Our target is a YlbF family regulator from a Gemmatimonadota bacterium, or possibly one domain of it. The site is a helical surface mixing charged, polar and hydrophobic side chains.

Here is the target: MSALLNMAKDLGGALARTDEYQALRRAIRAADEDEDLTRLRQEMDGLEGRVSEALRAGQEPEEALAEQYNDTFGRLQTNASYQRLVAAQSNFDKVLMRVNETITRGLEEGGESRIILPS

And here is the starting nanobody: EVQLVESGGGLVQPGGSLRLSCAASGRTSSILAMGWFRQAPGKGRELVASIYSGNNDTYYPDSVEGRFTISRDNAKRMVYLQMNSLRAEDTAVYYCAAKVSPYGLLRYDYWGQGTQVTVSS

Numbering runs sequentially along each chain, without an antibody scheme. Every structure and binding outcome here is computed, not measured. Each mutant is made from, and compared with, the best nanobody so far, which we call the parent sequence.

We begin with S30R/K99R, which is predicted to improve binding. In CDR1, S30 has no steady contact, whereas arginine forms a salt bridge with target D45 and lies against target R41, despite their like charges. In CDR3, R99 keeps the lysine's contact with target Q89 and its salt bridge to D93. The new bridge may explain the gain, though neither mutation is isolated. Both go into the parent sequence.

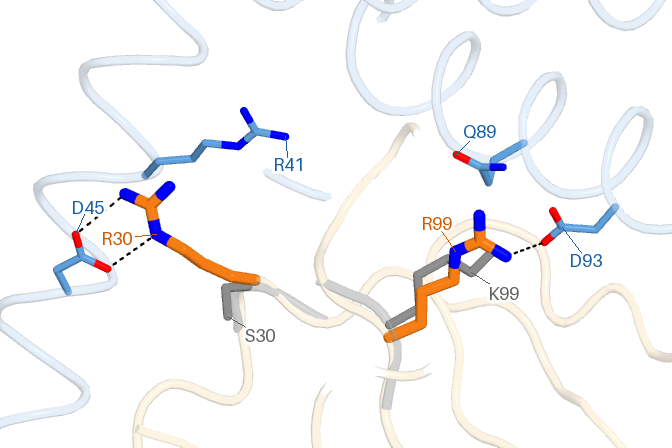
S30R and K99R with target R41, D45, Q89 and D93, showing old side chains in gray, new ones in orange and target residues in blue. Dashes in these pictures mark polar contacts in a single prediction; the text follows the consensus of the predictions, so the two can differ.

The D57P mutant looks, in the model, neither better nor worse than the parent sequence. This CDR2 aspartate gives up a hydrogen bond to target S90 and a salt bridge to K94. New hydrogen bonds from binder T28 and S53 may compensate. We keep D57.

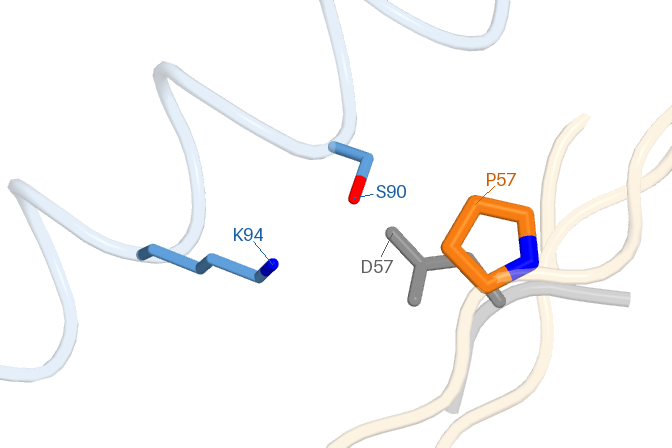
D57P beside target S90 and K94.

S53N/P102L is expected to associate about as readily as the parent sequence. At CDR2 position 53, either side chain only grazes the target. In CDR3, leucine trades the proline's packing on target I28 and backbone hydrogen bond to Q89 for packing on L85, while binder Y52 loses its contact with Q89. Neither mutation is kept.

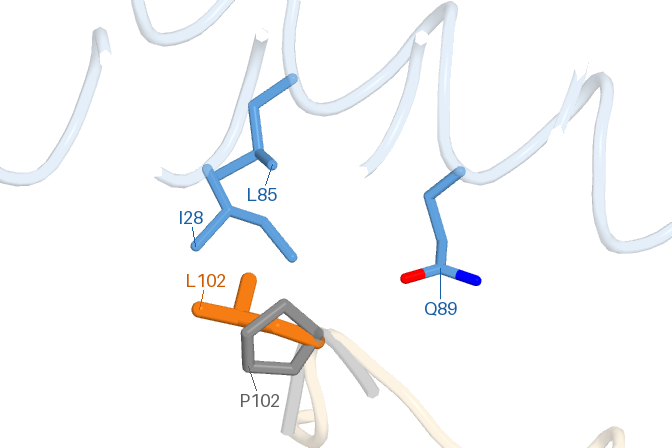
P102L with target I28, L85 and Q89.

For S29T/P102L, predicted binding deteriorates. No reliable complex emerges, so we cannot inspect the new contacts. In the parent sequence, S29 of CDR1 nestles against target M44 and F73 and hydrogen-bonds to E48. Since P102L was tolerated in the previous pair, suspicion falls on the threonine.

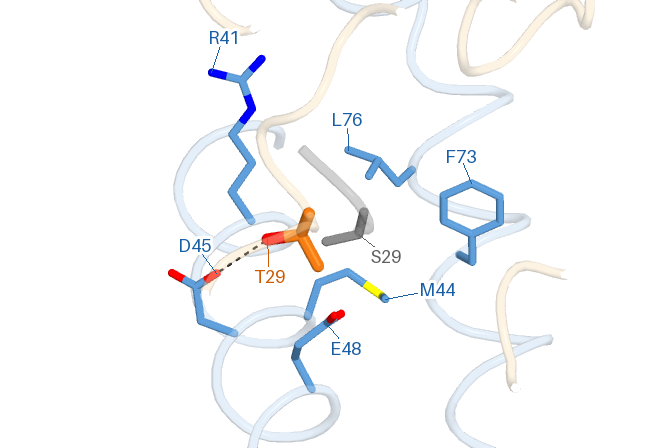
S29T amid target R41, M44, D45, E48, F73 and L76.

With S29T alone, modelled binding is impaired. Threonine touches target M44 and E48, but the hydrogen bonds to E48 and the contact with F73 are gone. Its extra methyl group probably doesn't fit where serine does, so S29 stays.

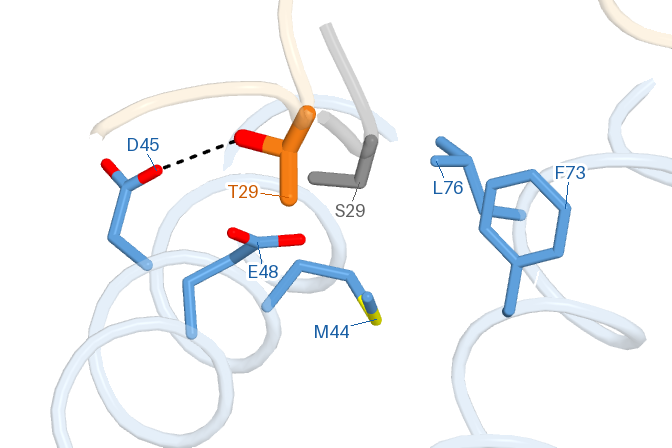
S29T with target M44, D45, E48, F73 and L76.

Y52S/P102A looks like a worse binder in the prediction. The CDR2 tyrosine lies across target V86, Q89, S90 and D93, hydrogen-bonding to D93, while serine merely brushes V86. Alanine at 102 still meets target I28 but loses the backbone bond to Q89. Losing the ring's broad contact is the likelier cost.

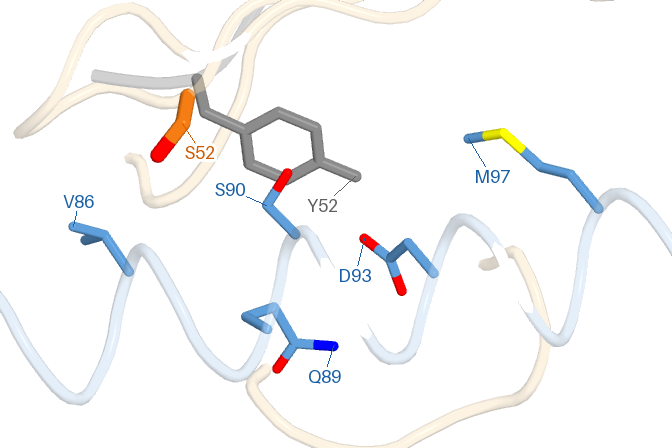
Y52S facing target V86, Q89, S90, D93 and M97.

R27L/R99V is predicted to associate far less readily, and yields no trustworthy pose. Both arginines form salt bridges in the parent sequence, R27 of CDR1 with target D45 and R99 with target D93. Hydrophobic replacements cannot pair with those acids, though we cannot say which loss matters more.

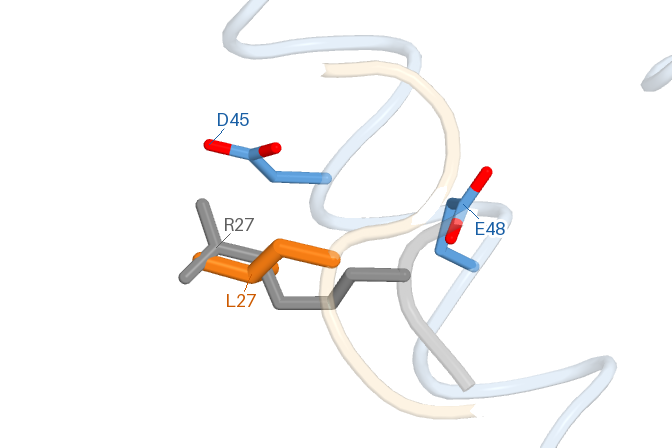
R27L near target D45 and E48.

For R27K, computed binding persists essentially unchanged. Lysine keeps the charge but only skims target D45 and E48, without the salt bridge. That particular bridge therefore seems dispensable, at least while a positive charge remains. The parent sequence retains R27.

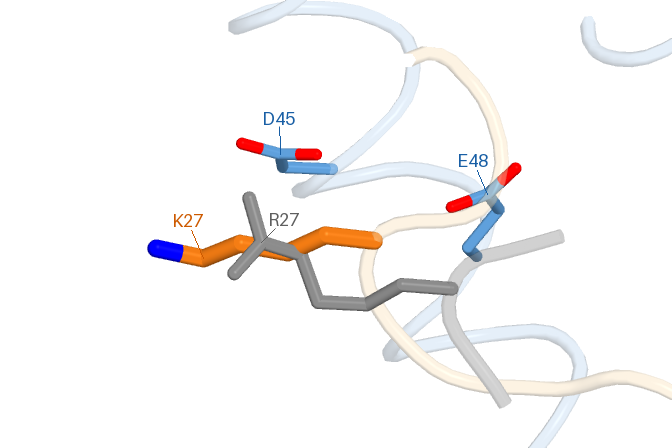
R27K near target D45 and E48.

Binding-wise, G54E/S101N is predicted to be severely impaired, with no dependable complex. G54 in CDR2 lightly touches target Q77 and Y82, and S101 in CDR3 lightly touches target Q89. Burying a glutamate's charge or crowding the CDR3 loop could be responsible, but these sparse contacts don't settle it.

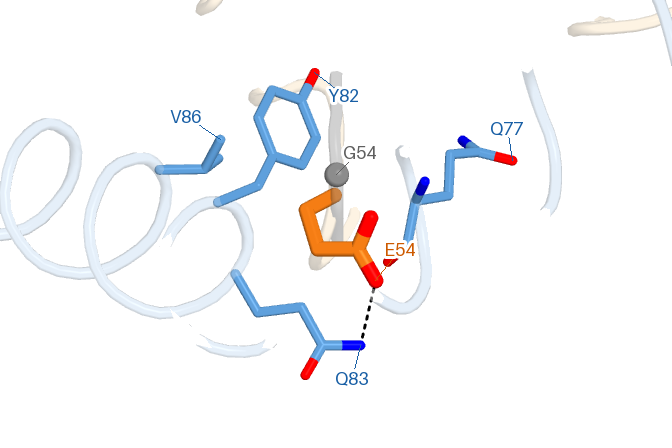
G54E beside target Q77, Y82, Q83 and V86.

The modelled V100I mutant looks no better and no worse than the parent sequence. Neither side chain at this CDR3 position makes lasting contact with the target, so the added carbon presumably has nothing to grip. We keep valine.

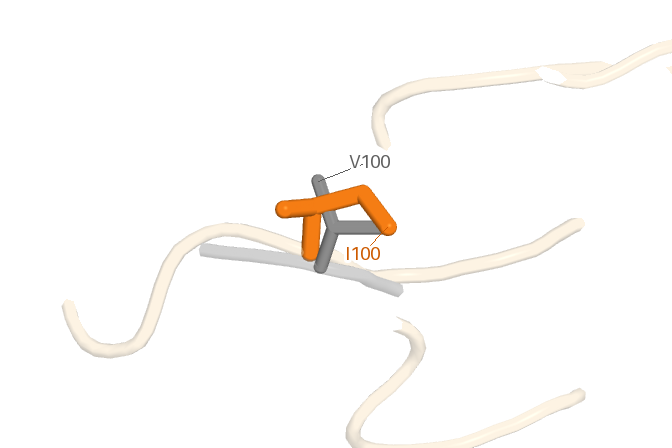
V100I, with no target residue close enough to draw.

T28S/S50E is expected to associate much less readily, and the model cannot place it with confidence. T28 in CDR1 hydrogen-bonds to target E48 through both backbone and side chain, which serine could in principle preserve. S50 in CDR2 sits just within reach of target M97. A larger, charged residue beside that methionine seems the likelier problem, but it is not tested alone.

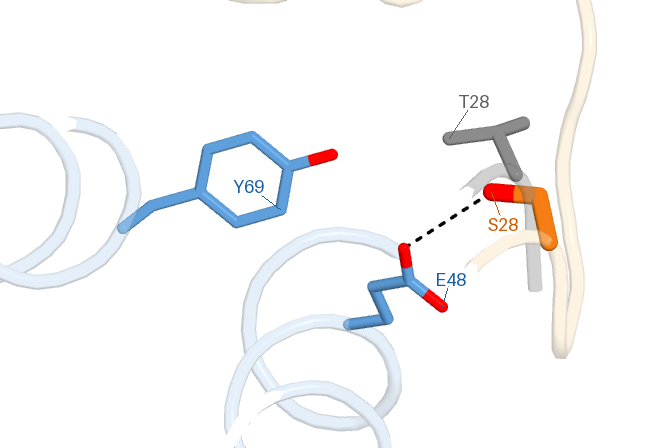
T28S with target E48 and Y69.

For N55G/Y103G, predicted binding improves greatly. In CDR2, N55 only grazes target V86 and A87, and glycine makes no steady contact. In CDR3, Y103 rests on target I28, whereas G103 makes a backbone hydrogen bond to Q89. Removing the ring may let the loop settle against the helix, although the credit belongs to the pair. Both glycines join the parent sequence.

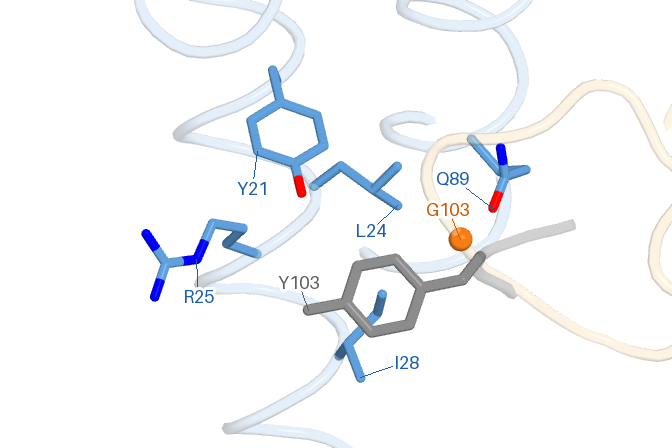
Y103G with target Y21, L24, R25, I28 and Q89.

With G26V/G54L, computed binding is impaired. Valine in CDR1 makes only glancing contact with the target's E48 and S52. Leucine at 54 packs against target Q77, Y82, Q83 and V86, where glycine hardly reaches Q77. The added contacts don't explain the decline, and either glycine's replacement might strain its loop.

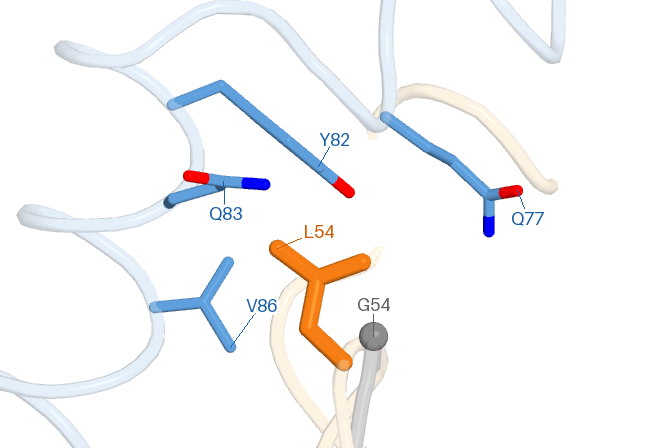
G54L against target Q77, Y82, Q83 and V86.

G54P looks like a better binder in the model. Proline meets the same target residues as leucine did, and binder S53 gains a hydrogen bond to target Q77. The gain comes despite lost salt bridges from binder R27 and D57, and lost packing between binder L32 and target L85. A compact, uncharged ring may fill this spot while steadying CDR2. P54 enters the parent sequence.

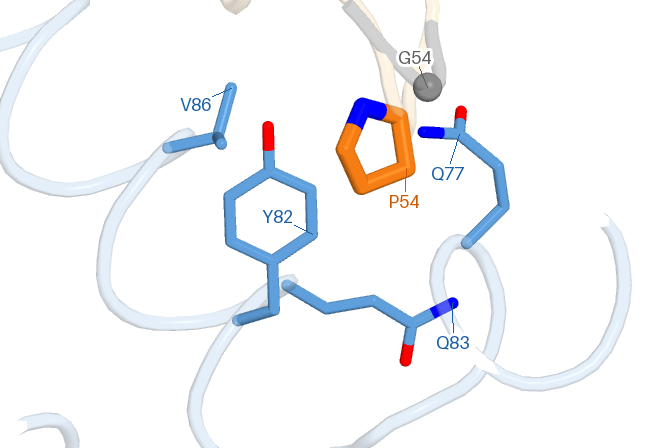
G54P against target Q77, Y82, Q83 and V86.

R99F/L105V is predicted to associate far less readily than this parent sequence. Phenylalanine still contacts target Q89 but cannot form the salt bridge to D93. Nearby in CDR3, valine gives up the leucine's faint contact with target L96, and binder L106 comes off target M97. The missing bridge is the more obvious suspect.

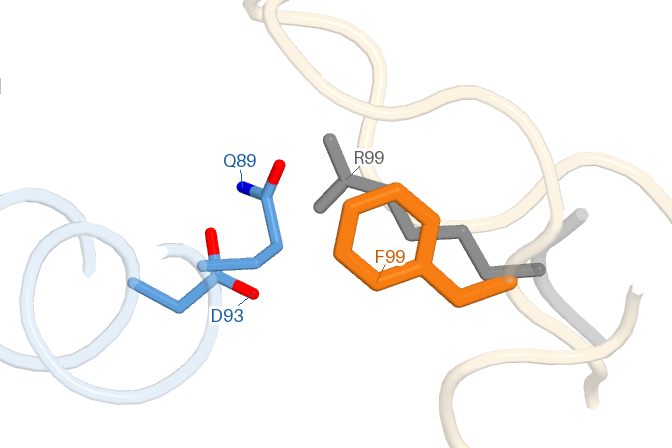
R99F with target Q89 and D93.

For Y52L/R99T, expected binding deteriorates sharply, and no credible pose remains. Leucine cannot supply the tyrosine's hydrogen bond to target D93, and threonine cannot supply the arginine's salt bridge. Taking both partners from the same aspartate plausibly undermines the center of the interface.

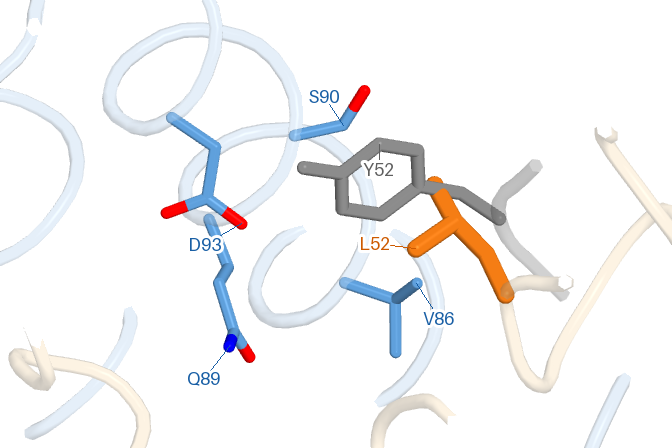
Y52L facing target V86, Q89, S90 and D93.

Binding-wise, R99G/G104R is predicted to be impaired. Glycine at 99 loses target Q89 and D93, and binder L106 again leaves target M97. G104 lies lightly against target Y21, L24, F92 and L96, an unpromising patch for a charge, and arginine finds no steady contact. Moving the arginine along CDR3 apparently doesn't replace its pairing with D93.

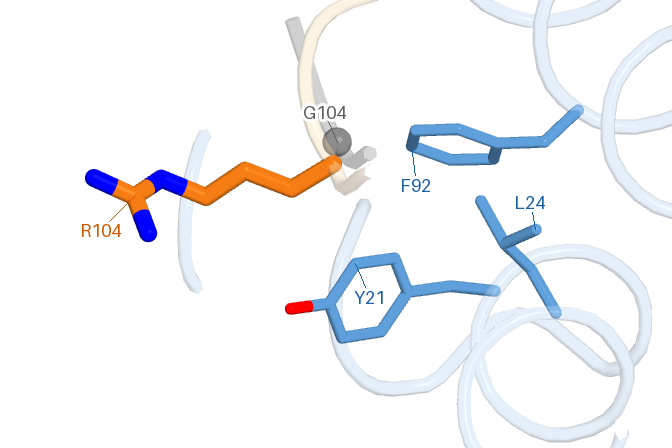
G104R near target Y21, L24 and F92.

Y52V/L105F looks like a much worse binder in the prediction. Valine retains only target V86, giving up Q89, S90 and D93, while phenylalanine at 105 skims target L96 just as leucine does. Contacts shift elsewhere too, with binder S53 losing its bond to target Q77. The tyrosine's loss is again the likely cause.

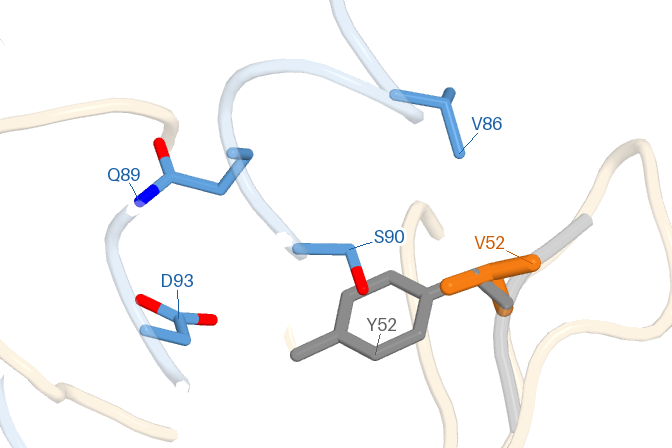
Y52V facing target V86, Q89, S90 and D93.

The best design overall is therefore S30R/G54P/N55G/K99R/Y103G, which has a confidently modelled interface and is predicted to bind far better than the starting nanobody.

Its sequence is: EVQLVESGGGLVQPGGSLRLSCAASGRTSRILAMGWFRQAPGKGRELVASIYSPGNDTYYPDSVEGRFTISRDNAKRMVYLQMNSLRAEDTAVYYCAARVSPGGLLRYDYWGQGTQVTVSS

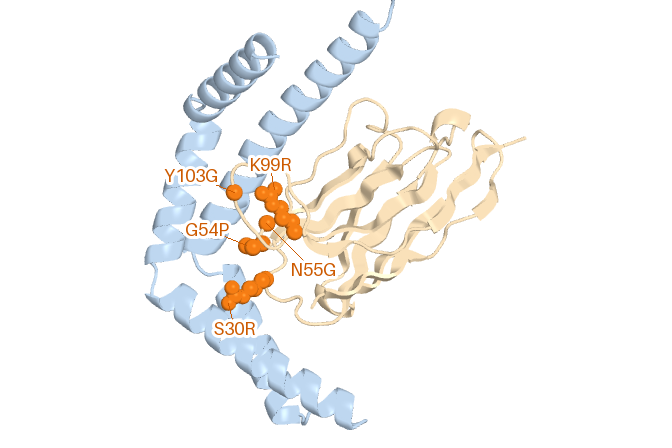
The final complex, with the target pale blue, the binder pale orange and side chains that differ from the start as orange spheres.

So what does this target want? The predictions favor giving its D93 both a tyrosine at binder position 52 and a positive side chain at 99, with arginine in the best design. In CDR1, they favor a small serine at 29, bonding to target E48 beside M44 and F73, and the preferred design has an arginine at 30 reaching target D45. They favor proline at 54 against target Q77, Y82, Q83 and V86, and glycines at 55 and 103 taken together, with the backbone of 103 bonding to target Q89. Binder L47, Y59 and L106 cover target M97, though they were never varied.

Binder positions 27, 57 and 100 tolerate the single mutations tried. The predictions argue against threonine at 29 and, from paired mutations only, against shrinking Y52, removing the charge at 99, or putting glutamate at 50 or 54.